# Antibody substitutions against an archaeal HTH HARE-type domain

The surface covered by this antibody Fv was a largely acidic helix and its neighbouring loops, with a small hydrophobic patch among the charges. It belonged to an HTH HARE-type domain-containing protein from Archaea.

Target sequence: MTTMPLRGSAFERIRDVVTEHGTGEPLTAREILCLLDESDAHEEFESTHEIATVLGRRAQAGDVTVIRSSPYRYEL

Starting Fv: VH: QVQLQESGPGLVKPSQTLSLTCSFSGFSLSTPYNTVGWIRQPSGKGLEWLAHIWSDGDTYYNPSLKSRLTISKDTSKNQVSLKITSVTAADTAVYFCAHSRIYIIIYKYWGQGTLVTVSS VL: DIQMTQSTSSLSASVGDRVTITCRASQSIDRALNWYQQKPGKAVKLLIYYARFLRSGVPSRFSGSGSGTDYTLTISSLQQEDFATYFCQQSYTNTATFGQGTKLEIK

A model of the two together, with the target as the first chain:
Amino acid sequence: MTTMPLRGSAFERIRDVVTEHGTGEPLTAREILCLLDESDAHEEFESTHEIATVLGRRAQAGDVTVIRSSPYRYEL
Amino acid sequence: QVQLQESGPGLVKPSQTLSLTCSFSGFSLSTPYNTVGWIRQPSGKGLEWLAHIWSDGDTYYNPSLKSRLTISKDTSKNQVSLKITSVTAADTAVYFCAHSRIYIIIYKYWGQGTLVTVSS
Amino acid sequence: DIQMTQSTSSLSASVGDRVTITCRASQSIDRALNWYQQKPGKAVKLLIYYARFLRSGVPSRFSGSGSGTDYTLTISSLQQEDFATYFCQQSYTNTATFGQGTKLEIK
Repeated sequence: MTTMPLRGSAFERIRDVVTEHGTGEPLTAREILCLLDESDAHEEFESTHEIATVLGRRAQAGDVTVIRSSPYRYEL
Repeated sequence: QVQLQESGPGLVKPSQTLSLTCSFSGFSLSTPYNTVGWIRQPSGKGLEWLAHIWSDGDTYYNPSLKSRLTISKDTSKNQVSLKITSVTAADTAVYFCAHSRIYIIIYKYWGQGTLVTVSS
Repeated sequence: DIQMTQSTSSLSASVGDRVTITCRASQSIDRALNWYQQKPGKAVKLLIYYARFLRSGVPSRFSGSGSGTDYTLTISSLQQEDFATYFCQQSYTNTATFGQGTKLEIK
């Protein structure tokens, strides 16, 4: 009997992509979208607004640092 | 697998209209934020962006050539076409089509190019 | 309209050299800049996207940097296969403007 692998949350997808393809620097939502596209994971996120919403929620939980530059940068 | 292939007339006489077709597979222009663009390269020269068309039908053109260019799509046939009116020898180039799949233009996939010569 | 300038049209270097190619935008483009490689008789190939991210399959000797108006592509140790022309292209607007290209010749 074959089990399907569990898929991570939207946040876990972003974190995995940033860990694998990022440079270790804080990233904007646009930069994260570019990394998601490289990993063929962009279909889950239609806009930078969705990415910023996911990361903003995790920043409230202390899992993400938000740097209030223009635009915002996220440290995962 | 994303693939793009250009087709065109090879030879066009001055003052005529040049028509090019990009046929592609591995994506659809029914999917949001996908785009196909046209870039040309005269022999021994650089890349000149011409136009692109988005999945929603929005079009953008090189401002210096806009009056002569028309880009269109046929989503059901997976084709994008470019027309250039009133051609001259300056329009002799290799013509490429290319694809980006997010709203930030990053041309990840390119065709091999097709040579068009404008000659009397 | 955003103009992209590659001030060096041709550059000669030896295998093993560190090579830097520059690109300047006429206004700030907030790192929305891509680098492409074109070898004679071959298709155009994306190397670097959004100023600094390396496309999968591109050798790690390639890197990109810059912000605002000034951007660079660096090859840390030049190889024989790196003989090509390199183009920058801005993604800040919907007009996808390319630089003029820098031809890298290997001595």

All structures and binding outcomes here were predicted by computer, not measured. Numbering is sequential along each chain rather than by an antibody scheme; binder residues are labelled VH or VL, and the rest are the target's.

In the starting model, CDR-H3 lay over Leu33 and Cys34, with VH Arg101 and VH Lys108 reaching the carboxylates around Asp37. CDR-L2 covered the adjoining surface, from Thr23 to Glu38. Each candidate was compared with its parent sequence, the best design up to that point.

## VH Arg101→Tyr and VL Ser56→Thr

Take first VH Arg101→Tyr with VL Ser56→Thr, which badly hurt predicted binding. The arginine had formed salt bridges with Asp37 and Asp40, and the serine had hydrogen-bonded to Glu38. The candidate could not be placed reliably. Losing a positive charge was a plausible cause, though the threonine may have contributed.

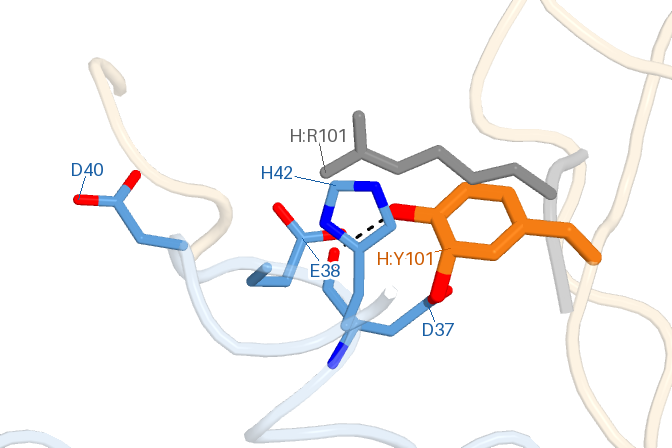
VH Arg101→Tyr near Asp37, Glu38, Asp40 and His42, with the old side chain gray, the new one orange and target residues blue. The close-ups each come from a single predicted structure, whose polar contacts are dashed; the description keeps to bonds found in a majority of the models.

## VH Ile102→Met and VL Arg52→Gly

With VH Ile102→Met and VL Arg52→Gly, binding was expected to fall far below the parent's. The isoleucine had rested against Leu33, Cys34, Asp37 and His42, while the arginine paired with Glu25 and Glu31. No convincing complex emerged. Methionine is longer and more flexible, and glycine cannot form salt bridges, so either could have been responsible.

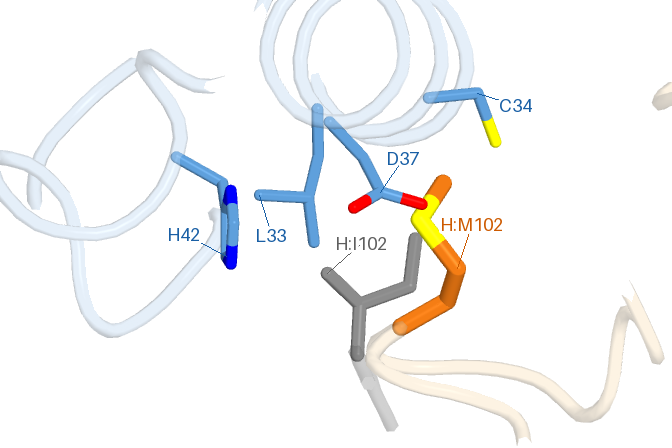
VH Ile102→Met, overlaid on the parent's pose beside Leu33, Cys34, Asp37 and His42.

## VH Ile102→Val

The predicted affinity with VH Ile102→Val alone trailed the parent's by a wide margin. Valine keeps the branched, hydrophobic character of the isoleucine that had covered Leu33 and Cys34, and is only one carbon smaller. Yet the binding mode became uncertain, leaving no contacts to explain so large a loss in this background.

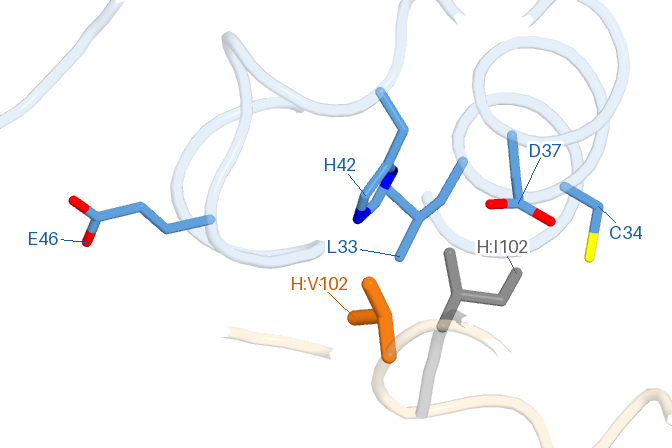
VH Ile102→Val with Leu33, Cys34, Asp37 and His42.

## VH Asp58→Asn and VL Arg55→Lys

Against the target, the candidate carrying VH Asp58→Asn and VL Arg55→Lys was predicted to perform better, and it became the parent sequence. VH position 58 made no lasting contact before or after, and VL position 55 only grazed Glu38 in both. Removing a negative charge may have suited an acidic target, but the contacts did not explain the gain.

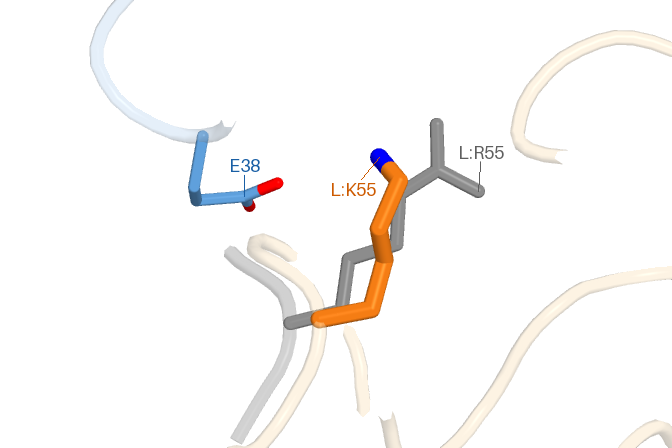
VL Arg55→Lys beside Glu38.

## VH Arg101→Leu and VH Ile102→Asn

The main point about VH Arg101→Leu with VH Ile102→Asn is that it greatly weakened the modelled interaction. Leucine could not replace the salt bridges to Asp37 and Asp40, and asparagine put a polar amide where a hydrocarbon had met Leu33. Both were plausible costs, though there was no dependable structure to inspect.

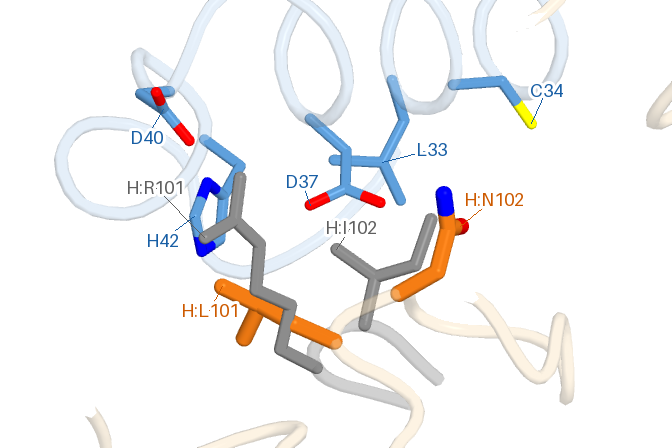
VH Arg101→Leu and VH Ile102→Asn, overlaid on the parent's pose near Leu33, Cys34, Asp37 and Asp40.

## VH Arg101→Phe and VL Tyr49→Glu

Next came VH Arg101→Phe with VL Tyr49→Glu, which severely hurt computed binding and left the Fv's placement unresolved. Phenylalanine removed the charge facing Asp37 and Asp40. The framework tyrosine had leaned on Cys34 and Glu38, so a glutamate there probably traded packing for repulsion.

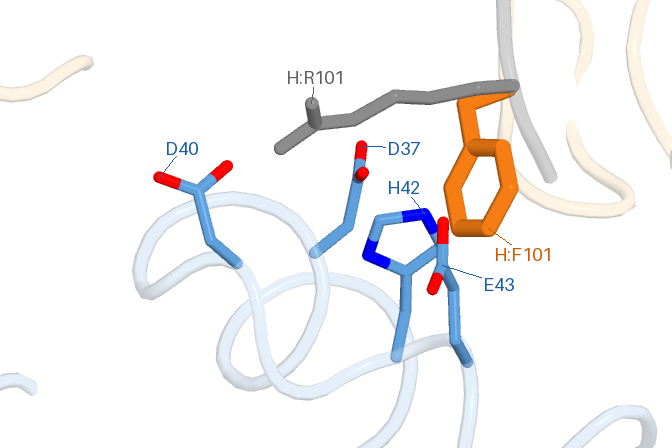
VH Arg101→Phe, superposed on the parent's pose near Asp37, Asp40, His42 and Glu43.

## VH Tyr33→Gly and VL Arg52→Gln

Once VH Tyr33→Gly and VL Arg52→Gln were introduced, binding was expected to stay about level, and the parent was kept. The glycine gave up only a glancing contact with Glu46. The glutamine lost the salt bridges to Glu25 and Glu31 but hydrogen-bonded to Thr23.

Elsewhere, VL Arg31 picked up Glu25 and VL Asp30 paired with Arg73, while VH Tyr103 lost its packing against Leu33 and Thr48. These gains and losses may have roughly cancelled.

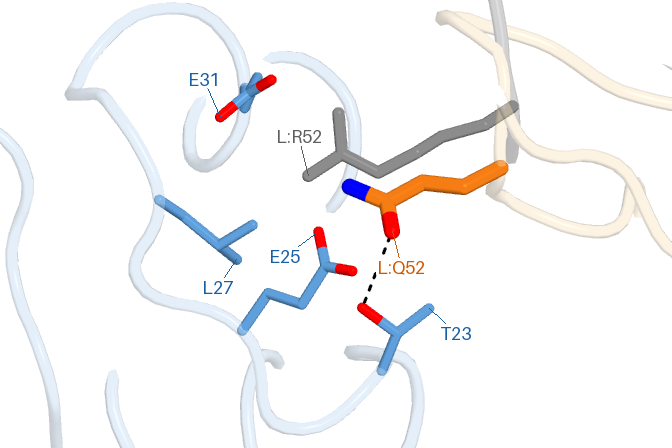
VL Arg52→Gln among Thr23, Glu25, Leu27 and Glu31.

## VH Tyr33→Ser and VH Ile102→Val

The predicted affinity from VH Tyr33→Ser with VH Ile102→Val exceeded the parent's, and both were carried forward. Serine brushed Glu46 much as tyrosine had, and valine kept Leu33, Asp37 and His42 but let go of Cys34. Salt bridges again appeared from VL Asp30 to Arg73 and from VL Arg31 to Glu25.

The same valine had fared very poorly in the starting design, so its effect apparently depended on context. The smaller residue at VH position 33 may have let the Fv settle differently, but the two previously retained substitutions could also have mattered.

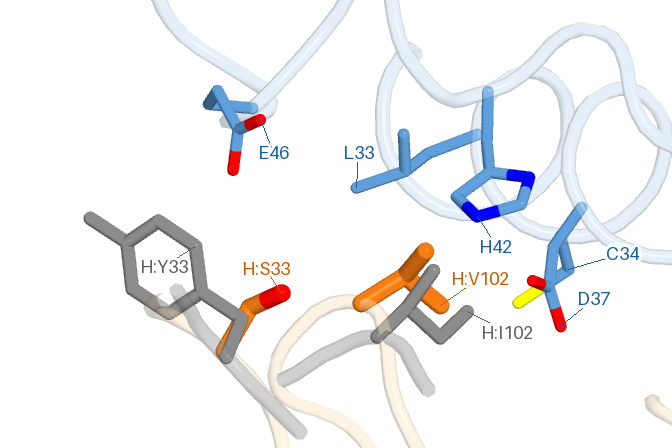
VH Tyr33→Ser and VH Ile102→Val with Leu33, Cys34, Asp37, His42 and Glu46.

## VH Ser33→His and VH Arg101→His

The candidate with VH Ser33→His and VH Arg101→His was computed to perform far worse against the target, and had no well-defined orientation. Histidine is shorter than arginine and mostly neutral, making it an unlikely replacement opposite Asp37 and Asp40. Extra bulk near Glu46 could have added to the loss.

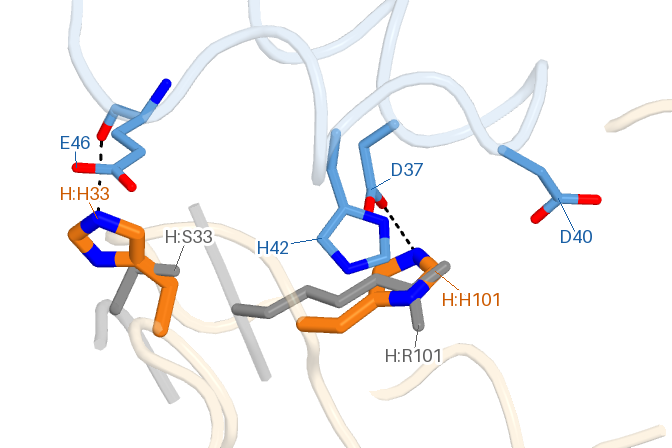
VH Ser33→His and VH Arg101→His near Asp37, Asp40, His42 and Glu46.

## VH Val102→Ala

The thing to know about VH Val102→Ala is that it sharply weakened the predicted interaction. Alanine lost His42 and scarcely reached Leu33 and Asp37. Nearby, VH Tyr103 came off Glu46 and VH Ile104 off Arg30, suggesting that a methyl group was too small to seat CDR-H3.

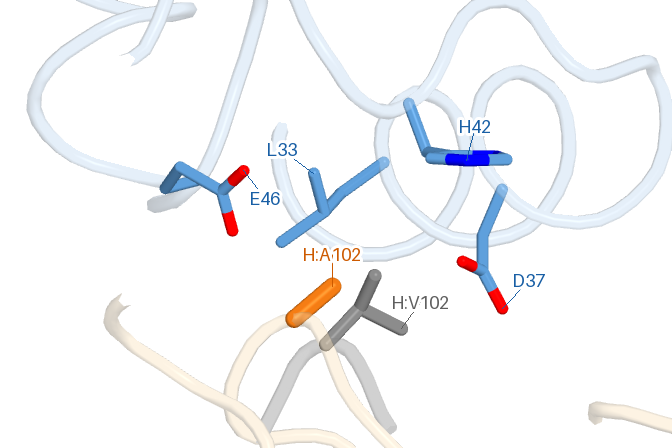
VH Val102→Ala with Leu33, Asp37, His42 and Glu46.

## VH Arg101→Tyr and VH Val102→Lys

Consider VH Arg101→Tyr with VH Val102→Lys, which hurt predicted binding heavily. The pair effectively moved a positive charge from the position facing Asp37 and Asp40 to one that had packed against Leu33. No reliable pose resulted, perhaps because charge and hydrophobic packing each had their own place here.

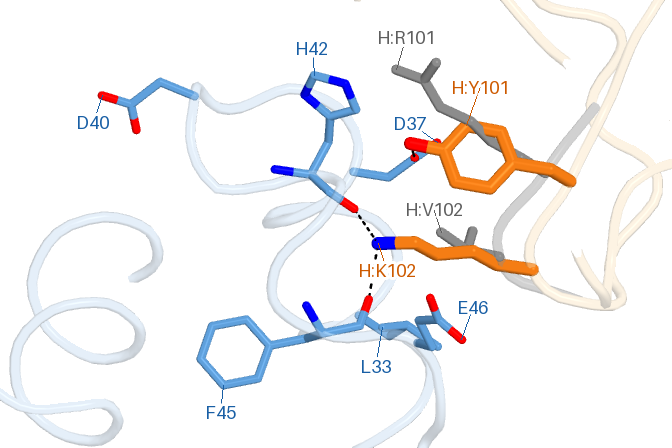
VH Arg101→Tyr and VH Val102→Lys near Leu33, Asp37, Asp40 and His42.

## VL Arg52→Lys

With VL Arg52→Lys, binding was expected to decrease. Lysine kept the salt bridge to Glu25 and touched Thr23, but lost Glu31. Arginine's broad guanidinium group probably spanned the two carboxylates better. Glutamine had been tolerated here, although with a hydrogen bond to Thr23 and in a different background.

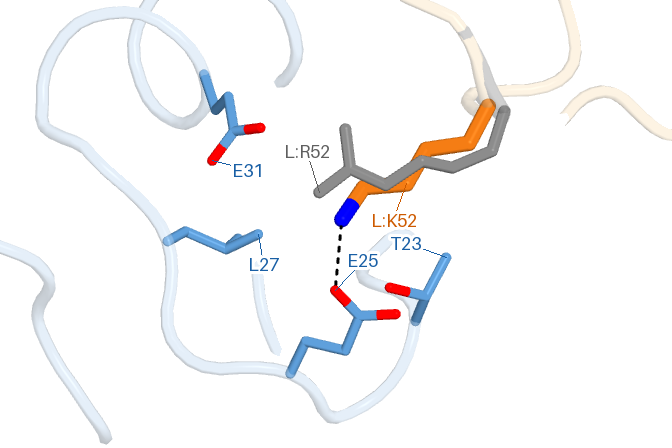
VL Arg52→Lys among Thr23, Glu25, Leu27 and Glu31.

## VH Lys108→His and VL Phe53→Ile

The modelled affinity with VH Lys108→His and VL Phe53→Ile fell far short of the parent's. The lysine had bridged Asp37 and Glu38, and the phenyl ring had covered Thr23, Glu31 and Leu35. The candidate gave no trustworthy complex, and the loss of charge could not be separated from the loss of the ring.

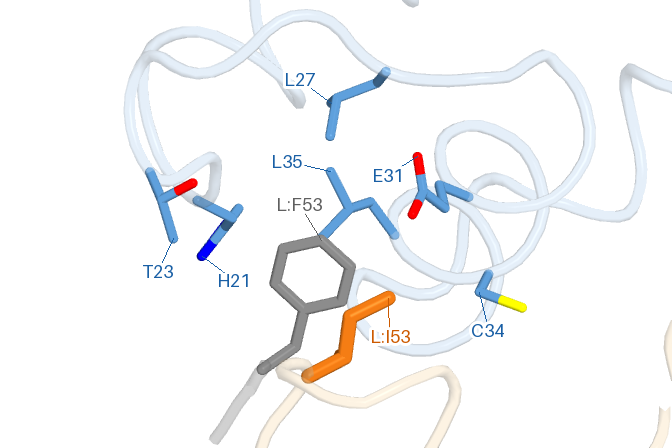
VL Phe53→Ile near Thr23, Leu27, Glu31 and Leu35.

## VL Tyr49→Arg and VL Phe53→Leu

Against the target, VL Tyr49→Arg with VL Phe53→Leu was predicted to perform far worse. Both rings had met Leu35, with the tyrosine also covering Cys34 and Glu38. The new geometry was uncertain, but a possible charge partner for Glu38 apparently could not make up for the aromatic packing.

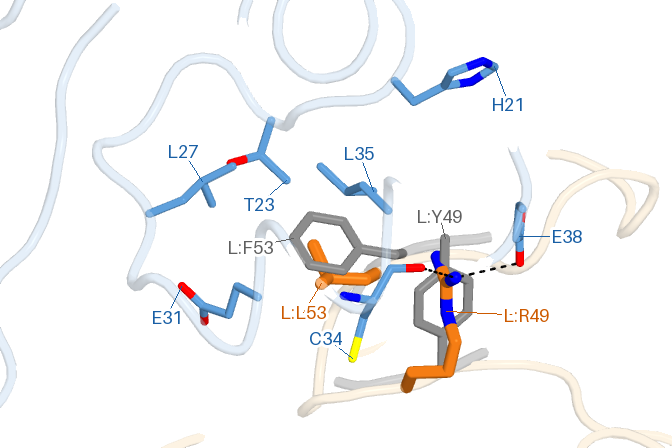
VL Tyr49→Arg and VL Phe53→Leu near Thr23, Glu31, Cys34, Leu35 and Glu38.

## VL Ser56→Arg

VL Ser56→Arg left the predicted strength of the interaction essentially unchanged and was not retained. Like serine, arginine hydrogen-bonded to Glu38, and it added packing there and a salt bridge to Asp40. The cost of ordering and desolvating a long side chain may have offset those contacts.

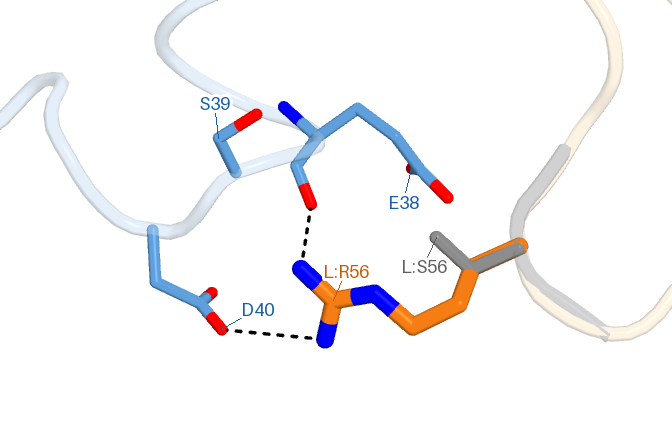
VL Ser56→Arg beside Glu38, Ser39 and Asp40.

## VH Thr35→Gly

Now take VH Thr35→Gly, which helped predicted binding and was kept. Neither residue at this CDR-H1 position made steady contact with the target, so the effect was presumably indirect. VL Tyr50 and the backbone of VL Ser91 gained hydrogen bonds to Arg30, while VH Arg101 lost Asp40, VH Val102 lost His42 and VH Tyr103 lost Glu46. Removing the side chain may have shifted the grip toward VL.

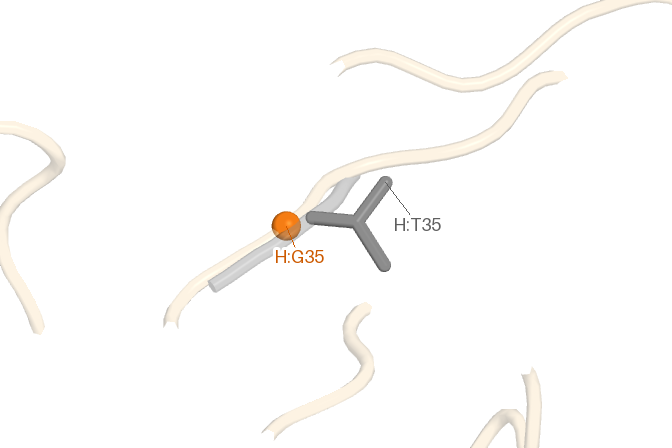
Close-up of VH Thr35→Gly.

## The resulting design

The best design combined VH Tyr33→Ser, VH Thr35→Gly, VH Asp58→Asn, VH Ile102→Val and VL Arg55→Lys. Its predicted binding was far better than the starting design's, though the interface was modelled with only moderate confidence.

Final Fv: VH: QVQLQESGPGLVKPSQTLSLTCSFSGFSLSTPSNGVGWIRQPSGKGLEWLAHIWSDGNTYYNPSLKSRLTISKDTSKNQVSLKITSVTAADTAVYFCAHSRVYIIIYKYWGQGTLVTVSS VL: DIQMTQSTSSLSASVGDRVTITCRASQSIDRALNWYQQKPGKAVKLLIYYARFLKSGVPSRFSGSGSGTDYTLTISSLQQEDFATYFCQQSYTNTATFGQGTKLEIK

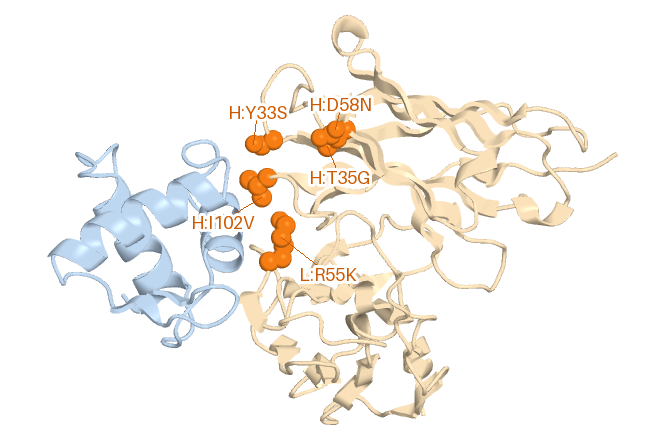
The whole final complex, with the target pale blue, the binder pale orange and side chains that differ from the start as orange spheres.

## What this target wants from a binder

The predictions favored positive charges around a hydrophobic centre. In the final model, VH Arg101 and VH Lys108 met Asp37, VH Lys108 and VL Lys55 met Glu38, and VL Arg31 and VL Arg52 met Glu25 and Glu31. For the patch of Leu33, Cys34 and Leu35, they favored branched aliphatic residues at VH positions 102 and 104 and aromatic rings at VL positions 49, 50 and 53, although not all of these were varied. Small residues at VH positions 33 and 35 accompanied gains, but only the glycine at 35 was tested alone.

The predictions argued against alanine at VH position 102 and lysine at VL position 52, and valine at VH position 102 depended on its background. Every candidate that replaced VH Arg101, VH Lys108, VL Tyr49 or VL Phe53 fared far worse, so these residues are best kept, bearing in mind that each was changed only alongside another substitution.